Scientist: The target is the sensor protein FixL from Planctomycetia: MKTDLDLAQFVQCVGDAIIAVDRRGEIILWNPGAVRLLGHSADEVLGKSMDFFIPHASRKPHWDGFHSAIASGQTHLGTNLIRVPALHKNGQTIRIALTVGILRDAEDQIEAIGAIIREDLQAPKQTD

The starting design is a nanobody, numbered sequentially along its chain: EVQLVESGGGLVEAGGSLRLSCVASGLTSRLKSMAWFRQVPGQEREFVSHINLVLGATYYADSVKGRFTISRDNAKNAMYLQMNELKPDDTAVYYCAASERFVARIREPESYDFWGQGTQVTVSS

Predicted complex (target, then binder):
Amino acid sequence: MKTDLDLAQFVQCVGDAIIAVDRRGEIILWNPGAVRLLGHSADEVLGKSMDFFIPHASRKPHWDGFHSAIASGQTHLGTNLIRVPALHKNGQTIRIALTVGILRDAEDQIEAIGAIIREDLQAPKQTD
Amino acid sequence: EVQLVESGGGLVEAGGSLRLSCVASGLTSRLKSMAWFRQVPGQEREFVSHINLVLGATYYADSVKGRFTISRDNAKNAMYLQMNELKPDDTAVYYCAASERFVARIREPESYDFWGQGTQVTVSS
Repeated sequence: MKTDLDLAQFVQCVGDAIIAVDRRGEIILWNPGAVRLLGHSADEVLGKSMDFFIPHASRKPHWDGFHSAIASGQTHLGTNLIRVPALHKNGQTIRIALTVGILRDAEDQIEAIGAIIREDLQAPKQTD
Repeated sequence: EVQLVESGGGLVEAGGSLRLSCVASGLTSRLKSMAWFRQVPGQEREFVSHINLVLGATYYADSVKGRFTISRDNAKNAMYLQMNELKPDDTAVYYCAASERFVARIREPESYDFWGQGTQVTVSS
């Protein structure tokens, strides 16, 4: 069945960040929303490990979870909303909320992991 | 298997334009990435442009940014490279490349599984 929807244009025009990585966690997609959210241009990050936007203290648990998903062929996240910190290019930590999607090859193996992301404006803030 | 055939090369004066085509045949439904590379005799293949066929993202070498545009036509299993404001330094054999994987390291020729035979572009001063 053919579709008239241009998915490429859709990814480029939506407001939310869309990011995808390969099985090694290296960036394969970084849409304009991701540029607005995290400050890095796509040219600057394509092919790099996700480490650059993961706070140092979060890297081990993140990579443990990532590698577990790759090894098992699935995540335990389903469609659940995940709230985590991320590093902006300017050095500030921001809170993000995201859902994860899995892209599979013709042999039904995980080929890429993607996310739709926005800033988590409902995260607790310190009061004076 | 996938086969790639380039066309559209030729001789053009500096400042002119050419449009290259790459037609894919065979088991093309699994292709996720396509790219253009170019090569001058005695040098390694140089990255020109990349398109993610599923997600639509396009990328360009700095030397061609603003002058070249990669695009595709899914109905014809074709990828195009529109080359404007051509310079003598753009003279090369241009190759179409493809992969059945999403490619992160888009500038590395070894990231691509299938290659065309090339089409010559010559830009005269």

How does it sit?

Colleague: The binder's CDR3 lays F102 against target I28, L103, E111 and A112, and I106 against L46. In CDR2, L55 rests on target L29, and Y59 on A42 and L46. Binder R30, K32, K65 and R105 form salt bridges with target E107, E111, D43 and E26, respectively. All structures and outcomes here are computed predictions, not measurements.

Scientist: The first step combines A57V in CDR2 with F102W in CDR3. What happens?

Colleague: The pair is predicted to be tolerated, with no real change. Binder V57 only grazes target Q12. Tryptophan keeps the backbone hydrogen bond to target E111 and gains L29, but gives up packing on E111 and A112. The larger ring seems merely to trade contacts, and the start remains the working design.

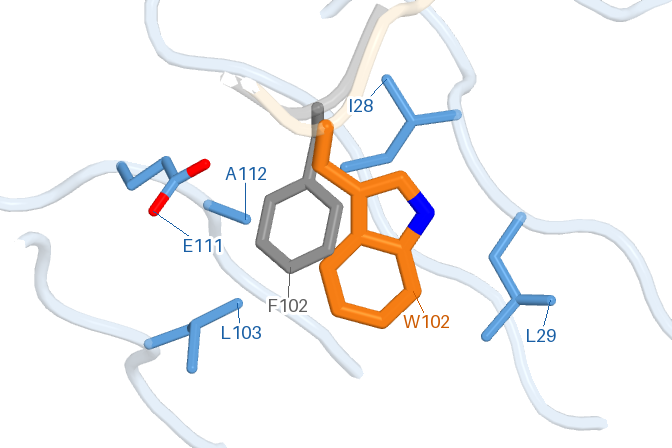
F102W beside target I28, L29, L103 and E111, with the old side chain gray, the new one orange and the target's residues blue. In every panel, a dashed line is a polar contact in that particular model; the text follows the consensus of the predictions, so the two can differ.

Scientist: What about F102M with R107Y, both in CDR3?

Colleague: That is predicted to be advantageous and becomes the working design. Methionine packs on target I28 and E111, without phenylalanine's other contacts. Binder R107 has no steady partner, whereas tyrosine brushes target D43 and L46, and binder L55 gains I28. A flexible methionine may settle more easily, but the contacts offer no clear explanation, and neither replacement can claim the credit.

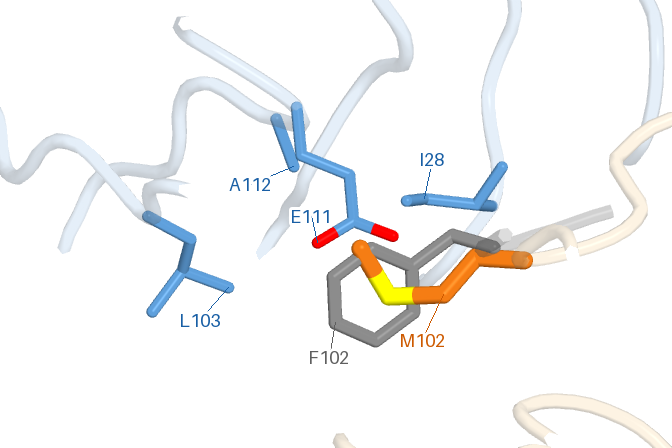
F102M with target I28, L103, E111 and A112.

Scientist: And Y59F in CDR2, together with M102K?

Colleague: The prediction is severely damaging, with no reliable placement for the binder. Y59 lies on target A42 and L46, and phenylalanine keeps its ring but drops the hydroxyl. Lysine brings a charge to where methionine meets the hydrophobic target I28. That looks costly, though either replacement could be responsible.

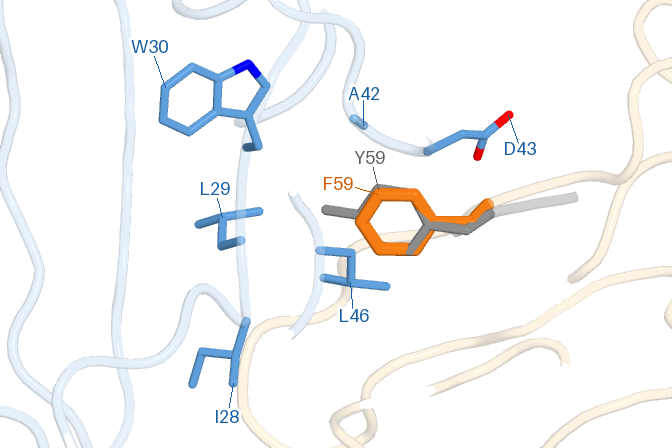
Y59F near target A42, D43 and L46.

Scientist: How does G56D with Y59P in CDR2 fare?

Colleague: It is predicted to be highly damaging, and the binder's position becomes uncertain. Aspartate adds bulk and charge where glycine skims target A8. Proline removes the ring covering target A42 and L46 and constrains the backbone. Either might distort this part of the binder.

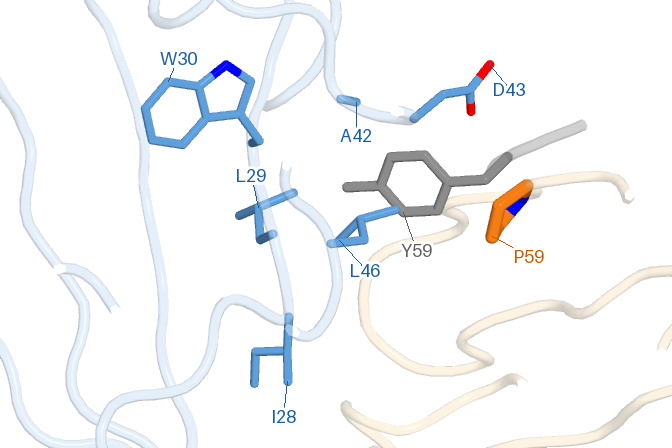
Y59P near target A42, D43 and L46.

Scientist: Suppose we make A57T and Y107R.

Colleague: Together they are predicted to be advantageous, and both enter the working design. Threonine, like alanine, lies just within reach of target Q12 and L29. The restored arginine now forms a salt bridge with target D43, replacing tyrosine's faint contacts, although binder Y59 loses A42. The charge pair is a plausible source of the gain, but threonine may contribute too.

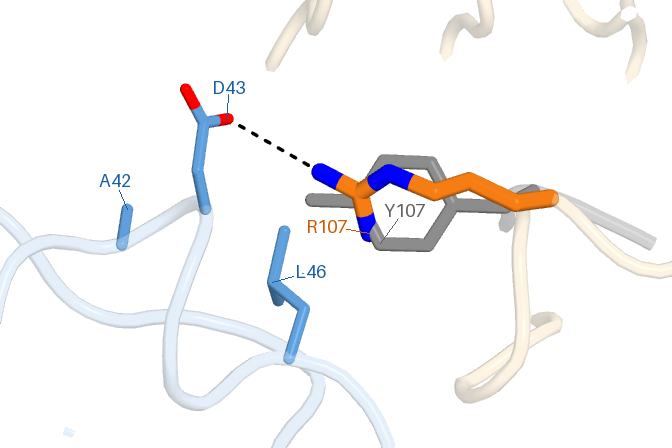
Y107R with target A42, D43 and L46.

Scientist: What does L55S in CDR2 do alone?

Colleague: This replacement is predicted to be advantageous, and it is carried forward. Leucine packs on target I28, whereas serine sits against L29 and makes a backbone hydrogen bond to Q12. The whole binder shifts. Its N52 now hydrogen-bonds to the backbone of target I28, T57 hydrogen-bonds to Q12, and Y59 gains D43. Binder D62 also leaves the like charge of target D43.

The shift costs binder M102 its packing on target E111, leaving it on I28 and L29, and loosens A104 from E26. I infer that the smaller side chain lets CDR2 settle where its polar groups find partners.

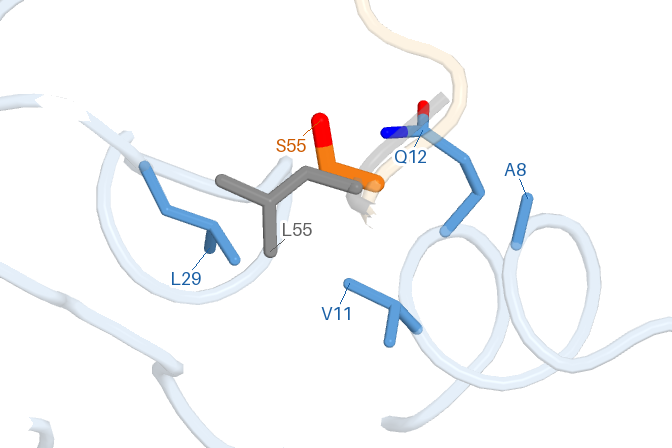
L55S with target A8, V11, Q12 and L29, the old binder laid onto the new pose.

Scientist: From there, what about T57V with M102N?

Colleague: They are predicted to be very damaging, leaving no trustworthy arrangement. Valine resembles threonine in shape but lacks a hydroxyl to offer target Q12. Asparagine is shorter and more polar than methionine, probably a poor match for target I28 and L29. The two effects cannot be separated.

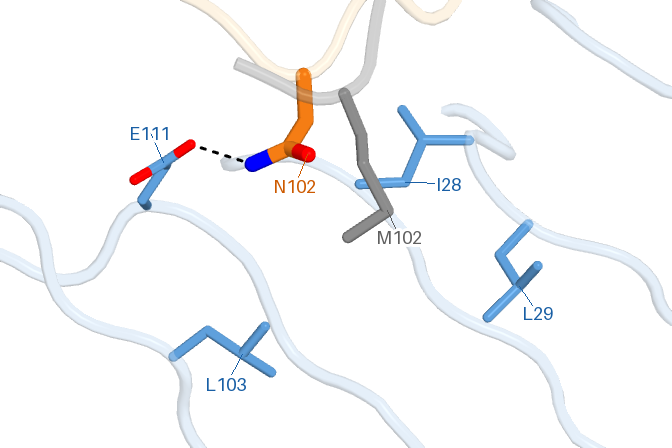
M102N near target I28, L29, L103 and E111.

Scientist: And M102F with R107Y?

Colleague: Here the prediction is strongly damaging, and the binder has no dependable pose. Tyrosine cannot keep arginine's salt bridge to target D43, and a rigid ring may not fit methionine's place on I28 and L29. Each residue appears in an earlier working design, so their suitability may depend on the pose and on each other.

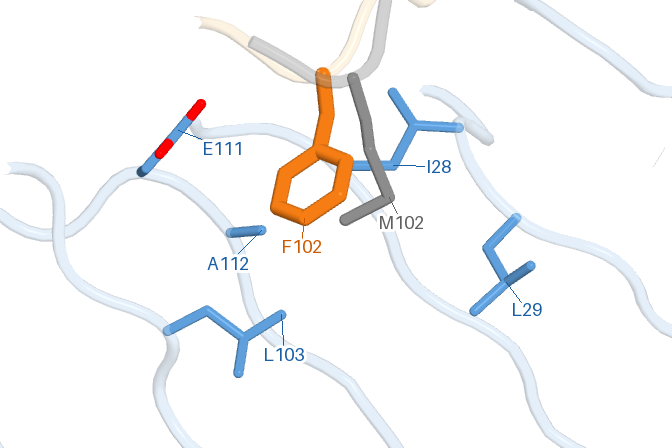
M102F near target I28, L29, L103 and E111.

Scientist: Take A104V in CDR3 by itself.

Colleague: That small addition is predicted to be severely damaging, with no convincing complex. Alanine lightly touches target D22, R24, E26, I27, I28, L46 and G47. Such close surroundings suggest a cramped spot, with little room for valine's branch.

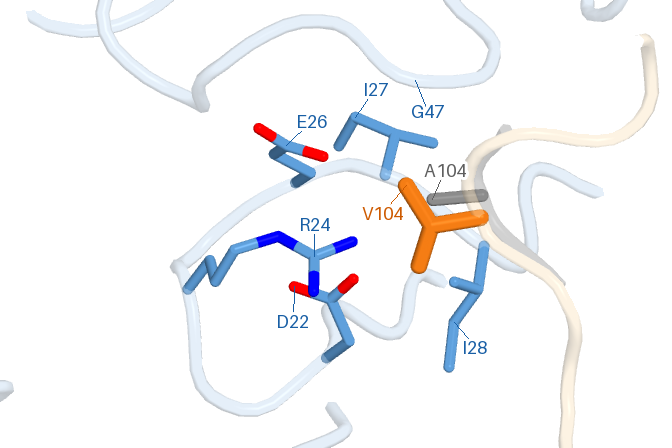
A104V near target D22, R24, E26 and I28, the variant laid onto the earlier design's pose.

Scientist: What if K32Y in CDR1 accompanies A104N?

Colleague: The combination is predicted to be highly damaging, and no clear binding position emerges. Tyrosine removes the charge that pairs with target E111. Asparagine, though polar, again enlarges the residue tucked near target E26 and I28. That fits the crowding idea without isolating it.

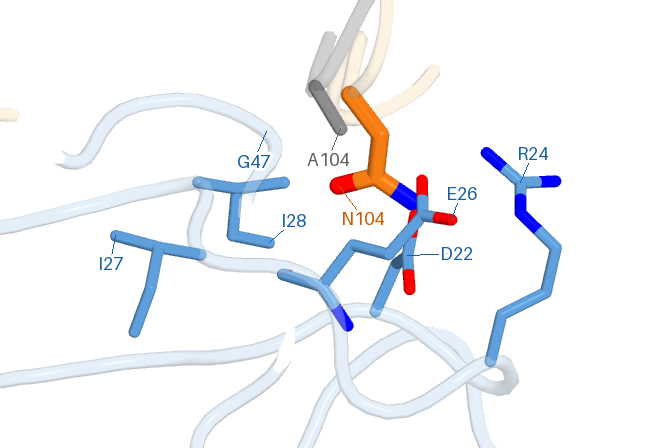
A104N near target D22, R24, E26 and I28, the variant laid onto the earlier design's pose.

Scientist: How about S55Y with I106L in CDR3?

Colleague: This step is predicted to be very damaging. Tyrosine still rests on target L29, but the backbone hydrogen bond to Q12 disappears, as do the hydrogen bonds from binder N52 and T57 and the contact between Y59 and target D43. Leucine only skims target L46, where isoleucine packs. Bulk at 55 may unseat CDR2, though both replacements could matter.

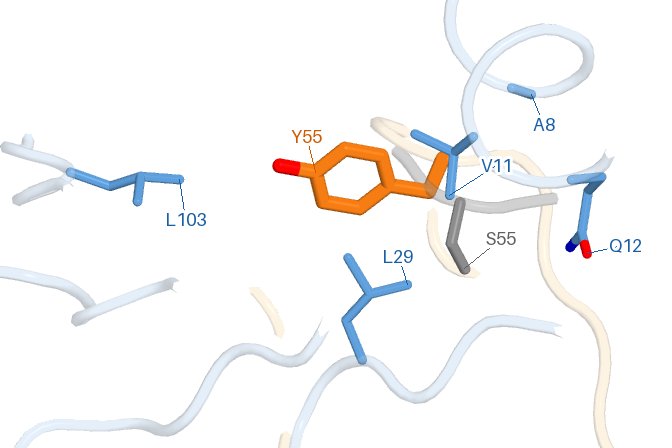
S55Y with target A8, Q12 and L29.

Scientist: And Y59S with I106R?

Colleague: A strongly damaging result is predicted. Arginine keeps the packing on target L46 and adds a hydrogen bond to its backbone. But serine only brushes target D43 and L46 and no longer reaches A42, while binder M102 loses L29. The new bond apparently cannot make up for the lost packing.

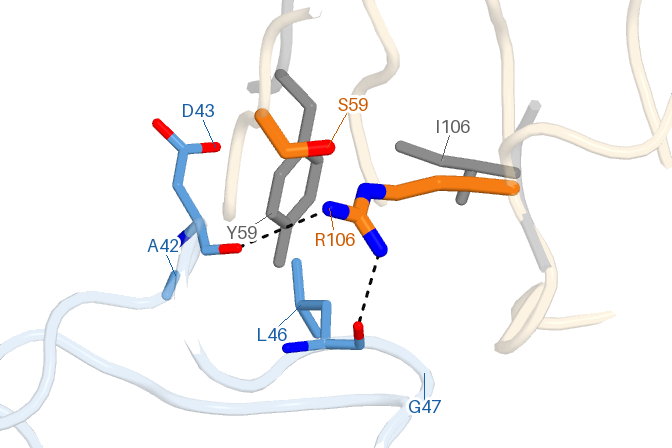
Y59S and I106R with target A42, D43, L46 and G47.

Scientist: What comes of K32N alone?

Colleague: It is predicted to be severely damaging, with the binder no longer reliably placed. Asparagine has neither the reach nor the charge for lysine's salt bridge to target E111. With nothing else changed, this suggests the bridge is an important anchor.

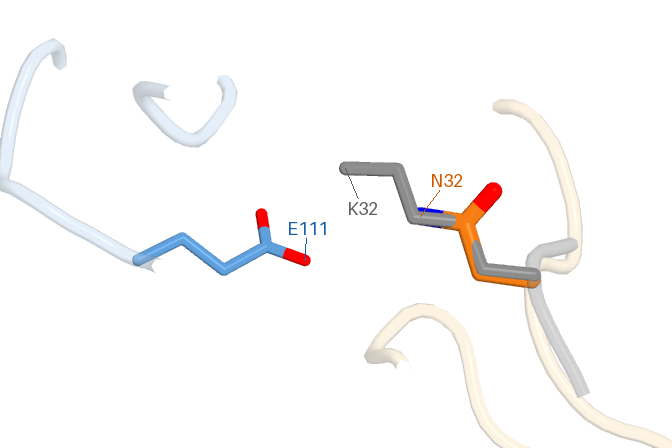
K32N near target E111.

Scientist: Consider R30T in CDR1 with N52R in CDR2.

Colleague: These are predicted to be highly damaging, leaving the pose unresolved. Binder R30 lies against target A106 in the working design, and threonine may be too short for that. At 52, a long, charged arginine may not reproduce asparagine's hydrogen bond to the backbone of target I28. Either could explain the loss.

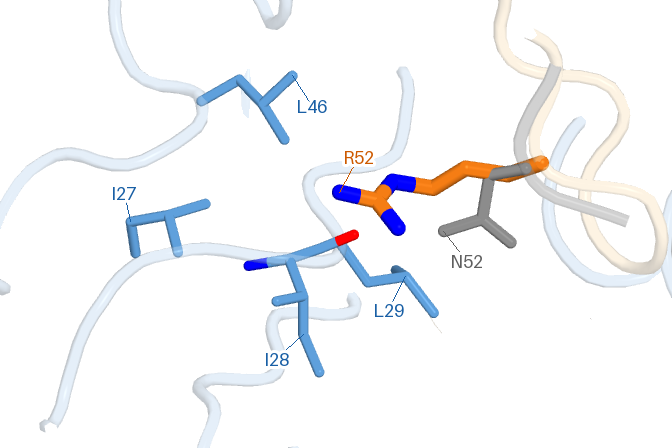
N52R near target I27, I28, L29 and L46, the variant laid onto the earlier design's pose.

Scientist: What about G56L with T57L?

Colleague: The two leucines are predicted to be very damaging. L56 packs on target A8, which glycine only grazes. L57, however, loses the hydrogen bond to target Q12 and makes just glancing contact with Q12, W30 and A42. Added hydrophobic bulk seems a poor exchange for that bond and glycine's flexibility.

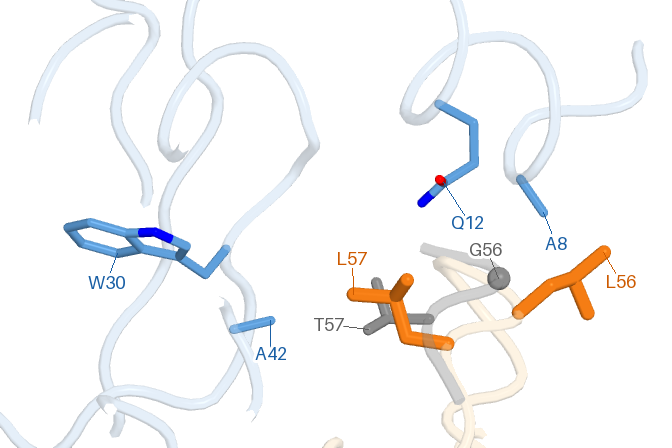
T57L and G56L with target A8, Q12, W30 and A42.

Scientist: And I106L on its own?

Colleague: Even this swap between isomers is predicted to be strongly damaging. Leucine still packs on target L46, but binder Y59 loses target D43 and M102 loses L29. Isoleucine's branching may help position the surrounding interface. This also means tyrosine cannot take all the blame in the step pairing S55Y with I106L.

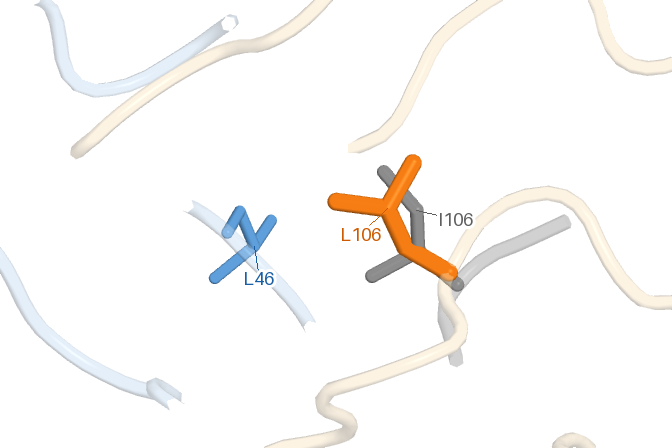
I106L with target L46.

Scientist: How does N52Y fare?

Colleague: The prediction is severely damaging, without a credible pose. A bulky ring replaces the small amide that hydrogen-bonds to the backbone of target I28. As with arginine, the likely problem is too large a side chain for so close an approach.

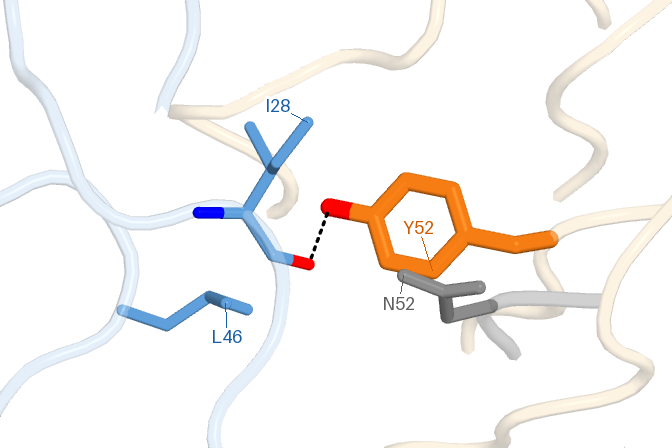
N52Y near target I28 and L46.

Scientist: Which design is best overall?

Colleague: The working design carrying L55S, A57T and F102M, with R107 restored. It is predicted to be far better than the start, although confidence in its interface is only moderate. Its sequence is: EVQLVESGGGLVEAGGSLRLSCVASGLTSRLKSMAWFRQVPGQEREFVSHINLVSGTTYYADSVKGRFTISRDNAKNAMYLQMNELKPDDTAVYYCAASERMVARIREPESYDFWGQGTQVTVSS

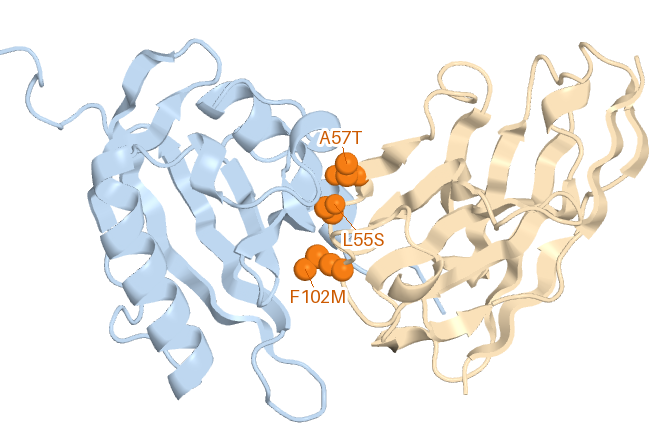
The whole final complex, with the target pale blue, the binder pale orange and side chains that differ from the start as orange spheres.

Scientist: So what does this target want from a binder?

Colleague: The predictions favor a close fit around target I28, L29 and L46. That means flexible, hydrophobic M102, the particular shape of I106, a small A104 and the ring of Y59. In CDR2 they favor compact polar residues, with N52 reaching the backbone of target I28, and S55 and T57 engaging Q12.

Positive charges meet the surrounding acidic residues. Binder K32 pairs with target E111, R107 and framework K65 with D43, R105 with E26, and framework R72 with D6. Only K32 is tested alone.

The clearest things to avoid are bulk at binder positions 52 and 104, losing the charge at 32, and leucine at 106. Paired replacements also caution against polar residues at 102, losing tyrosine at 59, and large hydrophobic residues at 55 to 57, though their individual effects remain uncertain.